User: How can a small protein grip a surface where exposed hydrophobic side chains lie among positive charges, covering the former without stranding the latter away from water? The target is an S1-like domain-containing protein from Coprobacillaceae, and the binder is an 88-residue minibinder.

Target: MRIRRFHLNQIRYNKTEYSASLKASILRIGFSLPIRASLQDDKLICLDGHKRLSALEDILKENPDYKRGDYVYVEIMDNGDSRSNDSWRRRNLH

Starting binder: QETAKEAMEKLAAKIKKELGLKVDIALNEDDKEDFGVAVVGSKDGKPLPPSIVEILKKLFKKEKLEPRNIYPEENGEIRFFFKAIENF

Predicted structure:
């Protein structure tokens, strides 16, 4: 499993509603998890992280000089959907 | 979960006291609250030497926080993505 950095404009995602607390957390420390995405025909398709990407988009619109920039860490999943049971990708399905 | 929050707070205190470093830590805000992120940097803003990573990994593990991915960032800080070790 690989985690790489990509600019926000390289990732296709759905604009999704997010909480004010999530936006504030991203402003302060960035994402607390990498984005999970699939690489299809040279395009990154977001599988998990739509809310985080949506919040970052708005952060950058409000402040283009945001110090953490417009790049994010992305975990590229093999062959699309993955439910690996290793501890990093285990969701603690609580 | 309260145990992961306690471990996070203890780790932050150790990093500040034992290493004299800045640290900010947060747990995930979504439905994956056992995952989190820490950002560690020097007080003077200078890049941390790579050797500090092994020391930090030991402190994380001592508090039952497993470092999963570790990234030196361009501003000289080091980002740790971690998961609380719930079964250890």
């Amino acid at each position: 499993m690989r985690i790489r950095r990509f600019h926000l404009n390289q990732i296709r995602y759905n604009k999704t509603e997010y909480s004010a607390s999530l936006k504030a957390s991203i402003l302060r420390i960035g994402f607390s998890l990498p984005i999970r995405a699939s690489l299809q025909d040279d395009k990154l398709i977001c599988l998990d992280g739509h809310k985080r990407l949506s919040a970052l988009e708005d952060i950058l619109k409000e402040n283009p000089d945001y110090k953490r920039g417009d790049y994010v860490y992305v975990e590229i999943m093999d062959n699309g959907d993955s439910r690996s049971n290793d501890s990093w990708r285990r969701r603690n399905l609580h | 979960q309260e145990t992961a929050k306690e471990a996070m707070e203890k780790l932050a205190a150790k990093i500040k006291k034992e290493l004299g470093l800045k640290v900010d830590i947060a747990l995930n805000e979504d439905d994956k609250e056992d995952f989190g992120v820490a950002v560690v940097g020097s007080k003077d803003g200078k890049p941390l030497p790579p050797s500090i990573v092994e020391i930090l990994k030991k402190l994380f593990k001592k508090e039952k926080l497993e470092p999963r991915n570790i990234y030196p960032e361009e501003n000289g800080e080091i980002r740790f993505f971690f998961k609380a070790i719930e079964n250890f």

Reply: It has to balance shape, charge and hydrogen bonding. Every structure and outcome here is computed, and none has been confirmed by experiment.

User: What happens with Phe81 to Arg and Lys83 to Arg, in the binder's fourth strand?

Reply: Phe81 rests against target Ser32, Leu33, Pro34 and Tyr73, while Lys83 has no lasting contact. This design is strongly disfavored by the calculation. No reliable binding arrangement emerges, plausibly because a charge replaces a ring on a largely nonpolar patch.

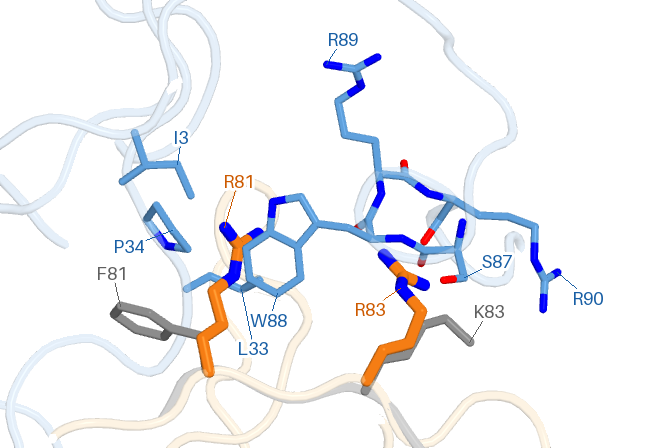
Phe81 to Arg and Lys83 to Arg overlaid on the earlier pose near target Ile3, Leu33 and Pro34, with old side chains gray, new ones orange and target residues blue. The close-ups each come from a single predicted structure, whose polar contacts are dashed; the text follows the consensus of the predictions, so the two can differ.

User: What about Ile25 to Ala, Lys32 to Pro and Tyr71 to Phe?

Reply: Ile25 grazes target Arg28 and Ile29. Lys32, in a loop, touches target Leu33 and pairs with Asp48 near Arg36, and Tyr71 lies against target Ile3 and Tyr73. The modelled interaction gets much weaker. The binder's placement becomes uncertain, perhaps because proline removes a salt bridge and constrains the loop.

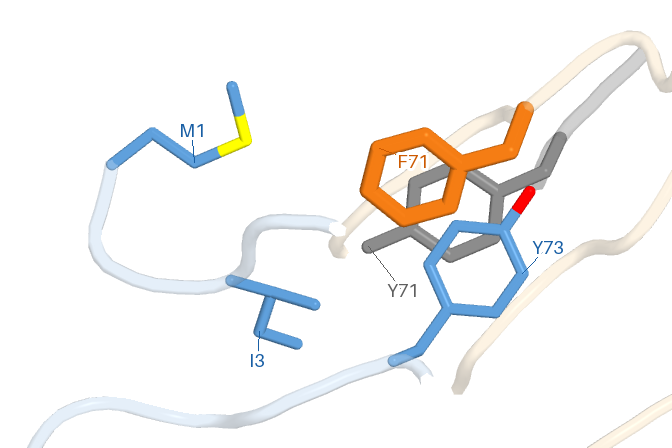
Tyr71 to Phe beside target Met1, Ile3 and Tyr73.

User: And Ala26 to Met, Arg68 to Tyr and Glu73 to Ser?

Reply: Ala26 touches target Ile29, binder Arg68 has no steady partner, and Glu73 hydrogen-bonds to target Tyr73. The design is far inferior by the score. Without a dependable pose, crowding by methionine and loss of that hydrogen bond are only possibilities.

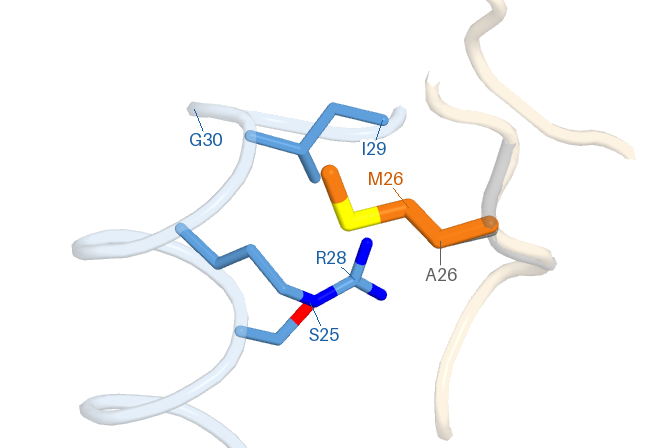
Ala26 to Met overlaid on the earlier pose near target Arg28 and Ile29.

User: How about Asn28 to Tyr, Asp34 to Gln and Arg68 to Ser?

Reply: Only Asn28 engages the target, hydrogen-bonding to its Ser32 and touching its Leu33. This is expected to be a much weaker binder. It finds no clear pose, possibly because tyrosine is too large for that loop position.

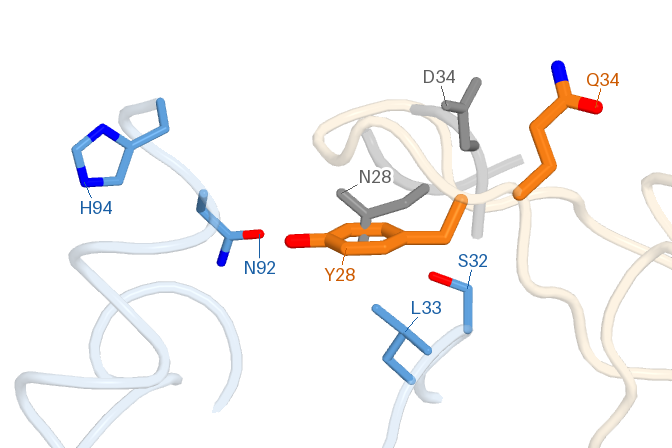
Asn28 to Tyr and Asp34 to Gln near target Ser32 and Leu33.

User: What do Val37 to Ala and Tyr71 to Phe do?

Reply: Val37, on the second strand, contacts target Ile29 and Ser32, and Tyr71, on the third, contacts target Ile3 and Tyr73. The pair is strongly favored by the calculation and replaces the start as the working design. Ala37 touches only target Ser32, while Phe71 keeps both partners. A smaller side chain may let the sheet sit closer, or dropping the hydroxyl may make the ring easier to bury. Neither substitution is isolated, and Phe71 also appears in the disfavored design with Pro32.

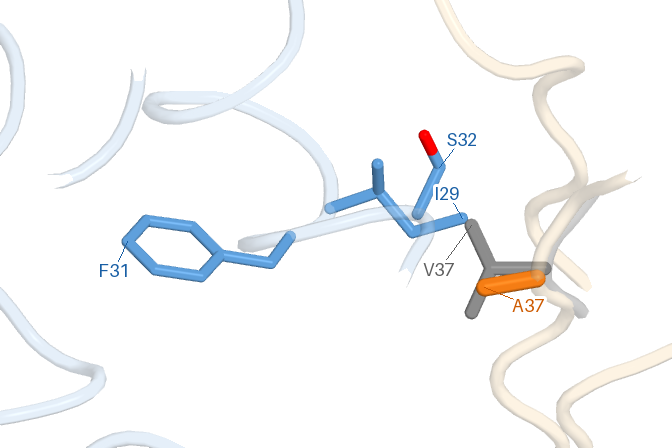
Val37 to Ala beside target Ile29, Phe31 and Ser32.

User: From there, what about Ala37 to Glu, Glu74 to Tyr and Phe81 to Asn?

Reply: Ala37 meets target Ser32, Glu74 forms a salt bridge with target Arg5, and Phe81 covers the patch around target Pro34. These substitutions are predicted to diminish binding greatly. No trustworthy pose results, and polar groups in the packed center or the missing charge pair could be responsible.

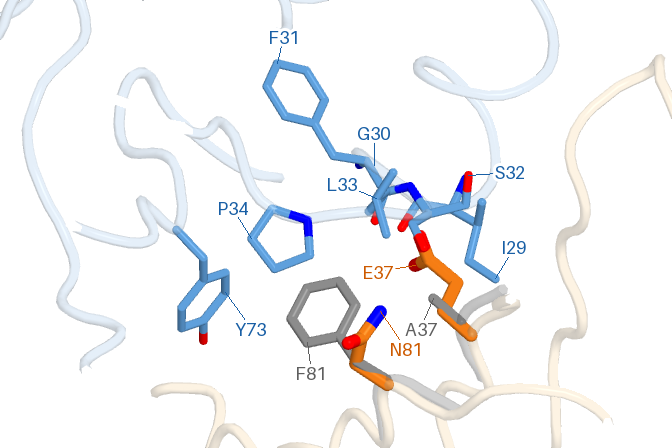
Phe81 to Asn and Ala37 to Glu overlaid on the earlier pose near target Ser32, Leu33 and Pro34.

User: And Arg68 to Gln, Phe71 to Glu and Phe81 to Met?

Reply: Binder Arg68 has no stable contact, whereas both rings touch target Tyr73 and its nonpolar neighbors. The modelled interaction gets far weaker. The complex is poorly defined, perhaps because neither charged glutamate nor flexible methionine reproduces a flat aromatic face.

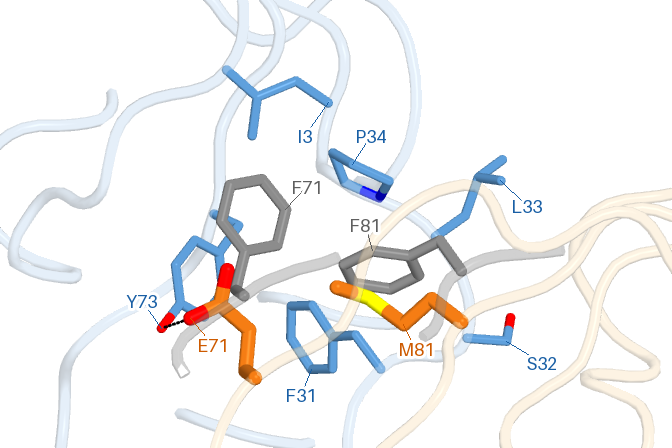
Phe81 to Met and Phe71 to Glu near target Ile3, Pro34 and Tyr73.

User: What about Ile25 to Leu, Asn28 to Lys and Glu29 to Ala?

Reply: Ile25 brushes the target, Asn28 hydrogen-bonds to target Ser32, and Glu29 hydrogen-bonds to target Ser21 and touches Leu22. The design is heavily disfavored by the calculation. Leu25 gains a backbone hydrogen bond to target Arg28, but both loop hydrogen bonds vanish and Lys28 sits near target Arg52, where repulsion probably adds to the cost.

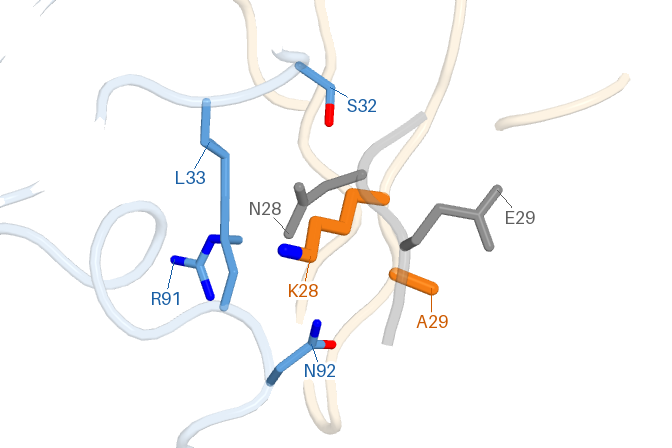
Asn28 to Lys and Glu29 to Ala near target Ser32 and Leu33, with the old binder overlaid on the new pose.

User: How do Asp24 to Phe and Val39 to Tyr fare?

Reply: Asp24, on the first strand, forms a salt bridge with target Arg28, and both residues touch target Ile29. This is expected to be a far weaker binder. Its position is unresolved, and two bulky rings may simply not fit against the target helix.

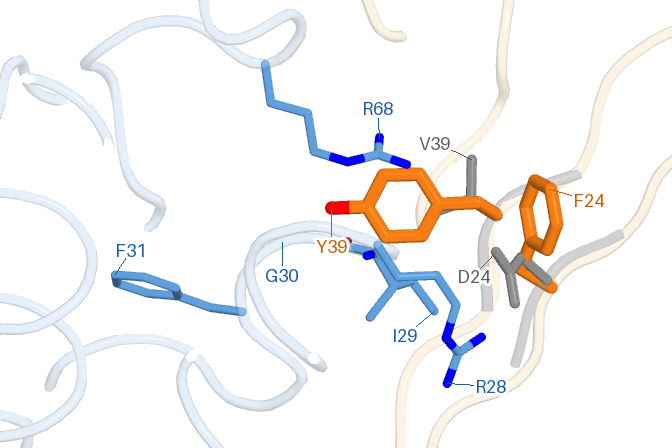
Val39 to Tyr and Asp24 to Phe overlaid on the earlier pose near target Arg28 and Ile29.

User: And Ala7 to Ser, Ile25 to Ser and Glu29 to Gln?

Reply: Ala7, in the first helix, has no regular contact. Ile25 skims target Arg28 and Ile29, and Glu29 meets target Ser21 and Leu22. The result is superior by the score and becomes the working design. Ser25 makes a backbone hydrogen bond to target Arg28, and Gln29 hydrogen-bonds to target Ser25 and the backbone of target Gly30 and Ser32. Binder Asn28 loses its contacts, but Asp30 now pairs with target Arg52. Glutamine can donate hydrogen bonds, unlike glutamate, which may help reseat the loop, although the three substitutions cannot be separated.

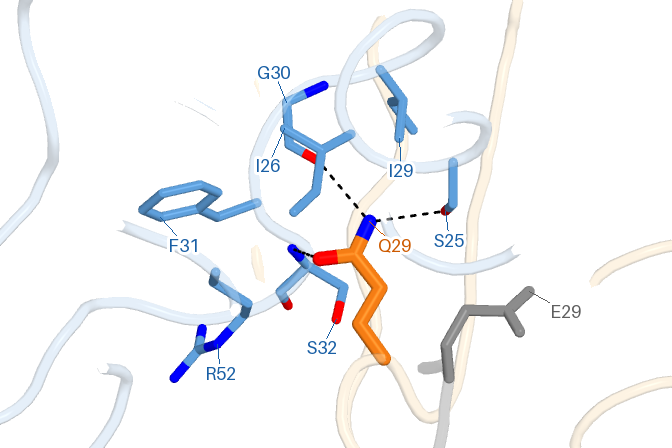
Glu29 to Gln among target Ser25, Gly30, Phe31 and Ser32.

User: What about Asp31 to Gly, Ile55 to Lys and Asn75 to Asp?

Reply: Asp31, in a loop, and Ile55, in the second helix, lack steady contacts, while Asn75 grazes target Lys67 and Arg68. The set is predicted to boost binding and is carried into the working design. None of the new residues holds the target. Elsewhere, Ala26 gains a backbone hydrogen bond to target Ser32, Asn28 regains target Leu33, and Gln29 switches from target Ser25 to Ser21. The effect looks indirect, and the contacts do not identify its source.

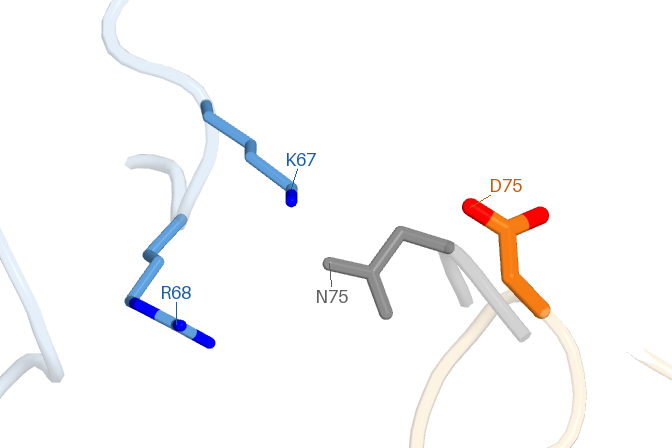
Asn75 to Asp near target Lys67 and Arg68.

User: What follows from Asn28 to Tyr, Glu74 to Val and Phe81 to Ala?

Reply: Asn28 touches target Leu33, Glu74 pairs with target Arg5, and Phe81 covers the central patch. The modelled interaction gets much weaker. The binder shifts, Tyr28 loses contact, Val74 meets target Lys67, and Ala81 scarcely reaches target Ser32 and Leu33. Lost packing and the broken salt bridge probably both matter.

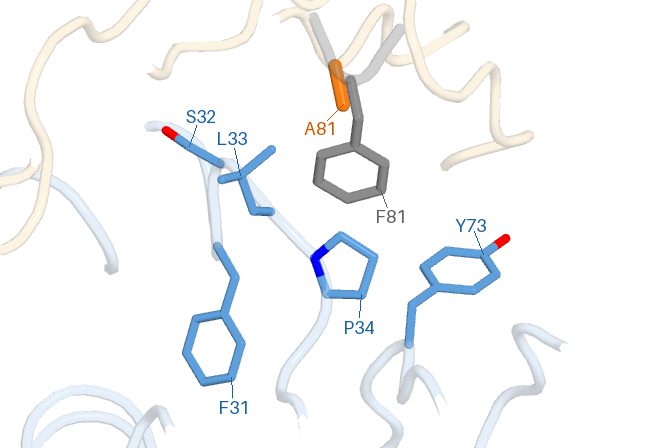
Phe81 to Ala beside target Ser32, Leu33, Pro34 and Tyr73.

User: And Asp30 to Trp, Gly36 to Leu and Phe81 to Ile?

Reply: Asp30 nestles against target Leu22, Lys51 and Arg52, Gly36 just reaches target Ser32, and Phe81 lies on the central patch. The design is far inferior by the score. No convincing complex forms, perhaps because added bulk and a missing charge spoil the fit.

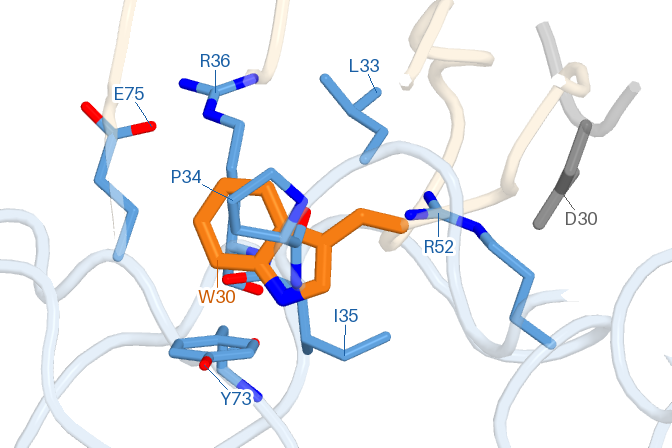
Asp30 to Trp overlaid on the earlier pose near target Leu33, Arg36 and Arg52.

User: How about Asp24 to Leu, Asp30 to Glu and Arg68 to Tyr?

Reply: The aspartates pair with target Arg28 and Arg52 respectively, and binder Arg68 brushes target Met1. The substitutions are predicted to diminish binding sharply. Tyr68 settles against target Met1 and Ile3, but Leu24 only grazes target Arg28 and Glu30 has no steady partner. The lost salt bridges likely outweigh the new packing, and charge alone may not suffice at position 30.

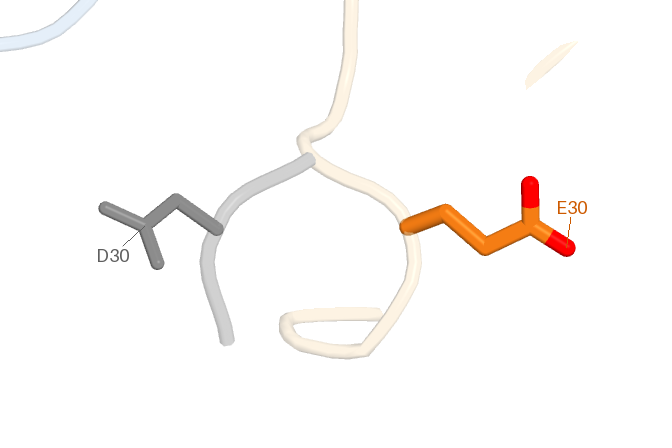
Asp30 to Glu with the old binder overlaid on the new pose and no target residue close enough to draw.

User: What about Gln29 to Arg, Phe71 to Trp and Pro72 to Phe?

Reply: Gln29 hydrogen-bonds to target Ser21, Phe71 contacts target Ile3 and Tyr73, and Pro72 skims that tyrosine. This is strongly disfavored by the calculation. Trp71 additionally reaches target Arg4 and Arg5, but the binder moves, Arg29 disengages, and Asp30 leaves target Leu22 and Lys51. Broader contact at one edge seems to come at the loop's expense.

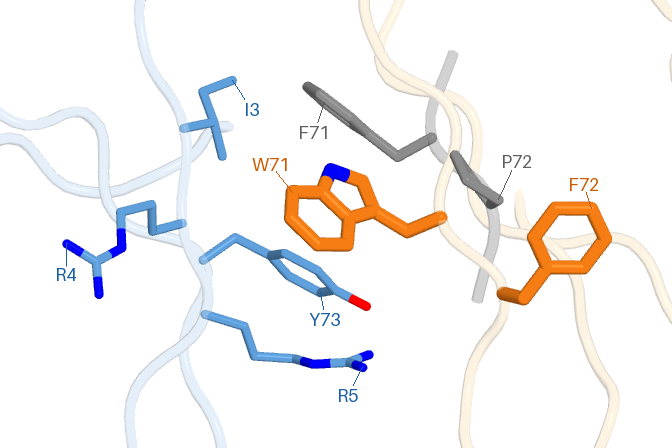
Phe71 to Trp and Pro72 to Phe near target Ile3, Arg4, Arg5 and Tyr73.

User: And Asp30 to Trp with Lys32 to Tyr?

Reply: Asp30 pairs with target Arg52, and Lys32 touches target Leu33 near the like charge of Arg36. The result is expected to be a much weaker binder. Trp30 hardly meets target Leu33, and Tyr32 finds no partner. Any relief from repulsion apparently fails to repay the lost loop contacts.

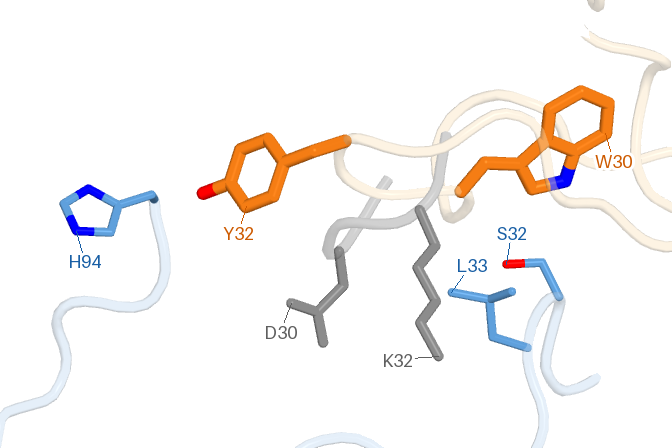
Asp30 to Trp and Lys32 to Tyr near target Ser32 and Leu33, with the old binder overlaid on the new pose.

User: What do Asp24 to Arg, Glu74 to Pro and Arg79 to Met do?

Reply: The acids pair with target Arg28 and Arg5. Arg79 hydrogen-bonds to the backbone of target Ile29 and Phe31 and leans on target Tyr73. The modelled interaction gets far weaker. No pose is reliable, plausibly because those polar links are all removed and proline suits strands poorly.

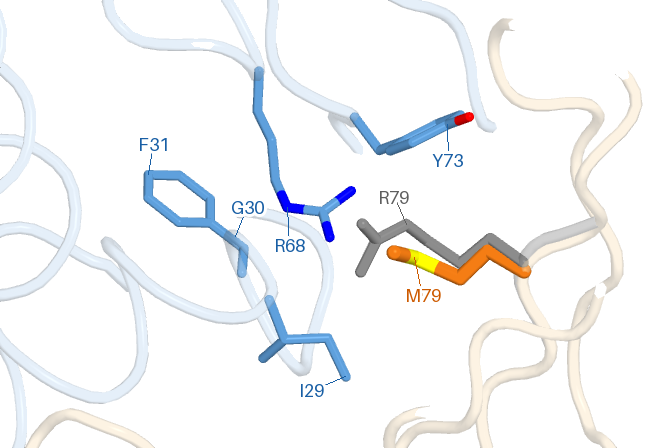
Arg79 to Met overlaid on the earlier pose near target Ile29, Phe31 and Tyr73.

User: How about Asp30 to Gln, Phe71 to Tyr and Phe81 to Val?

Reply: Asp30 holds target Arg52, and both rings contact target Tyr73. The design is greatly inferior by the score. Its placement is uncertain, but neutralizing the acid and shrinking the central side chain are both likely costs.

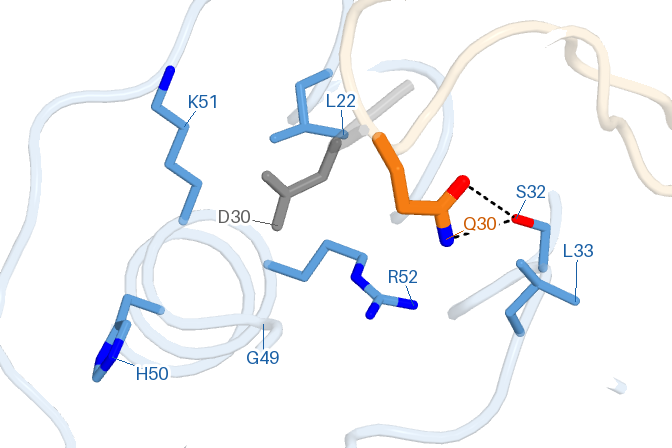
Asp30 to Gln near target Leu22, Lys51 and Arg52.

User: And Asp24 to Thr with Glu77 to Arg?

Reply: Asp24 pairs with target Arg28, while Glu77, on the fourth strand, lightly touches target Arg68. This is disfavored by the calculation, though less severely. Thr24 contacts target Arg28 and Ile29 without a salt bridge, Arg77 approaches the like charge of target Arg68, and Ala26 loses its backbone hydrogen bond. Poorer charge matching is a reasonable explanation.

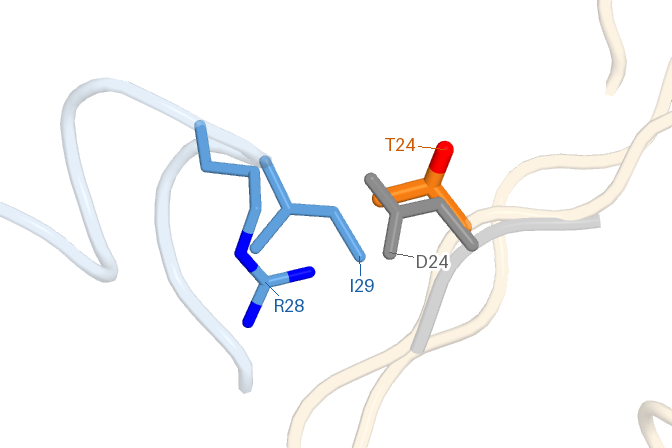
Asp24 to Thr beside target Arg28 and Ile29.

User: Which design is best overall, and what does this target want?

Reply: The working design, carrying Ser7, Ser25, Gln29, Gly31, Ala37, Lys55, Phe71 and Asp75, is expected to be a far stronger binder than the start, with a confidently modelled interface.

Final binder: QETAKESMEKLAAKIKKELGLKVDSALNQDGKEDFGAAVVGSKDGKPLPPSIVEKLKKLFKKEKLEPRNIFPEEDGEIRFFFKAIENF

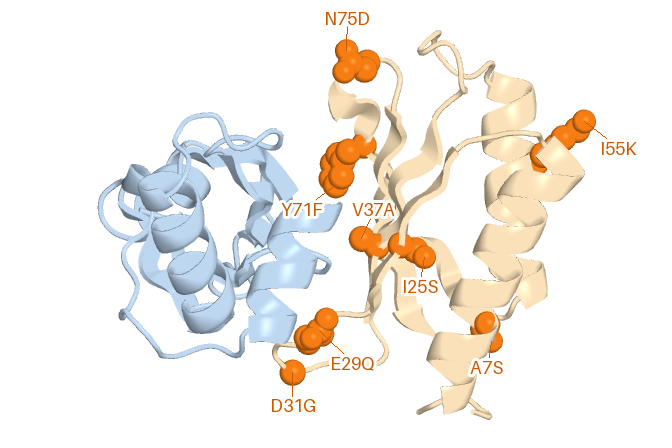
The final complex, with the target pale blue, the binder pale orange and side chains that differ from the start as orange spheres.

The predictions favor an aromatic center, with Phe81 on target Ser32, Leu33, Pro34 and Tyr73, and Phe71 on target Ile3 and Tyr73. Beside it they favor compact side chains at binder positions 26, 37 and 39. Hydrogen bonds add alignment, through backbone links at binder Ser25 and Ala26, Arg79 reaching the target backbone, and Gln29 reaching target Ser21. Around the rim, acidic Asp24, Asp30 and Glu74 meet target Arg28, Arg52 and Arg5.

They disfavor replacing Phe81, removing those acids, adding positive charge beside target arginines, and putting bulky rings in the binder loop from 28 to 32. Because every design combines substitutions, each preference for a single position remains an inference.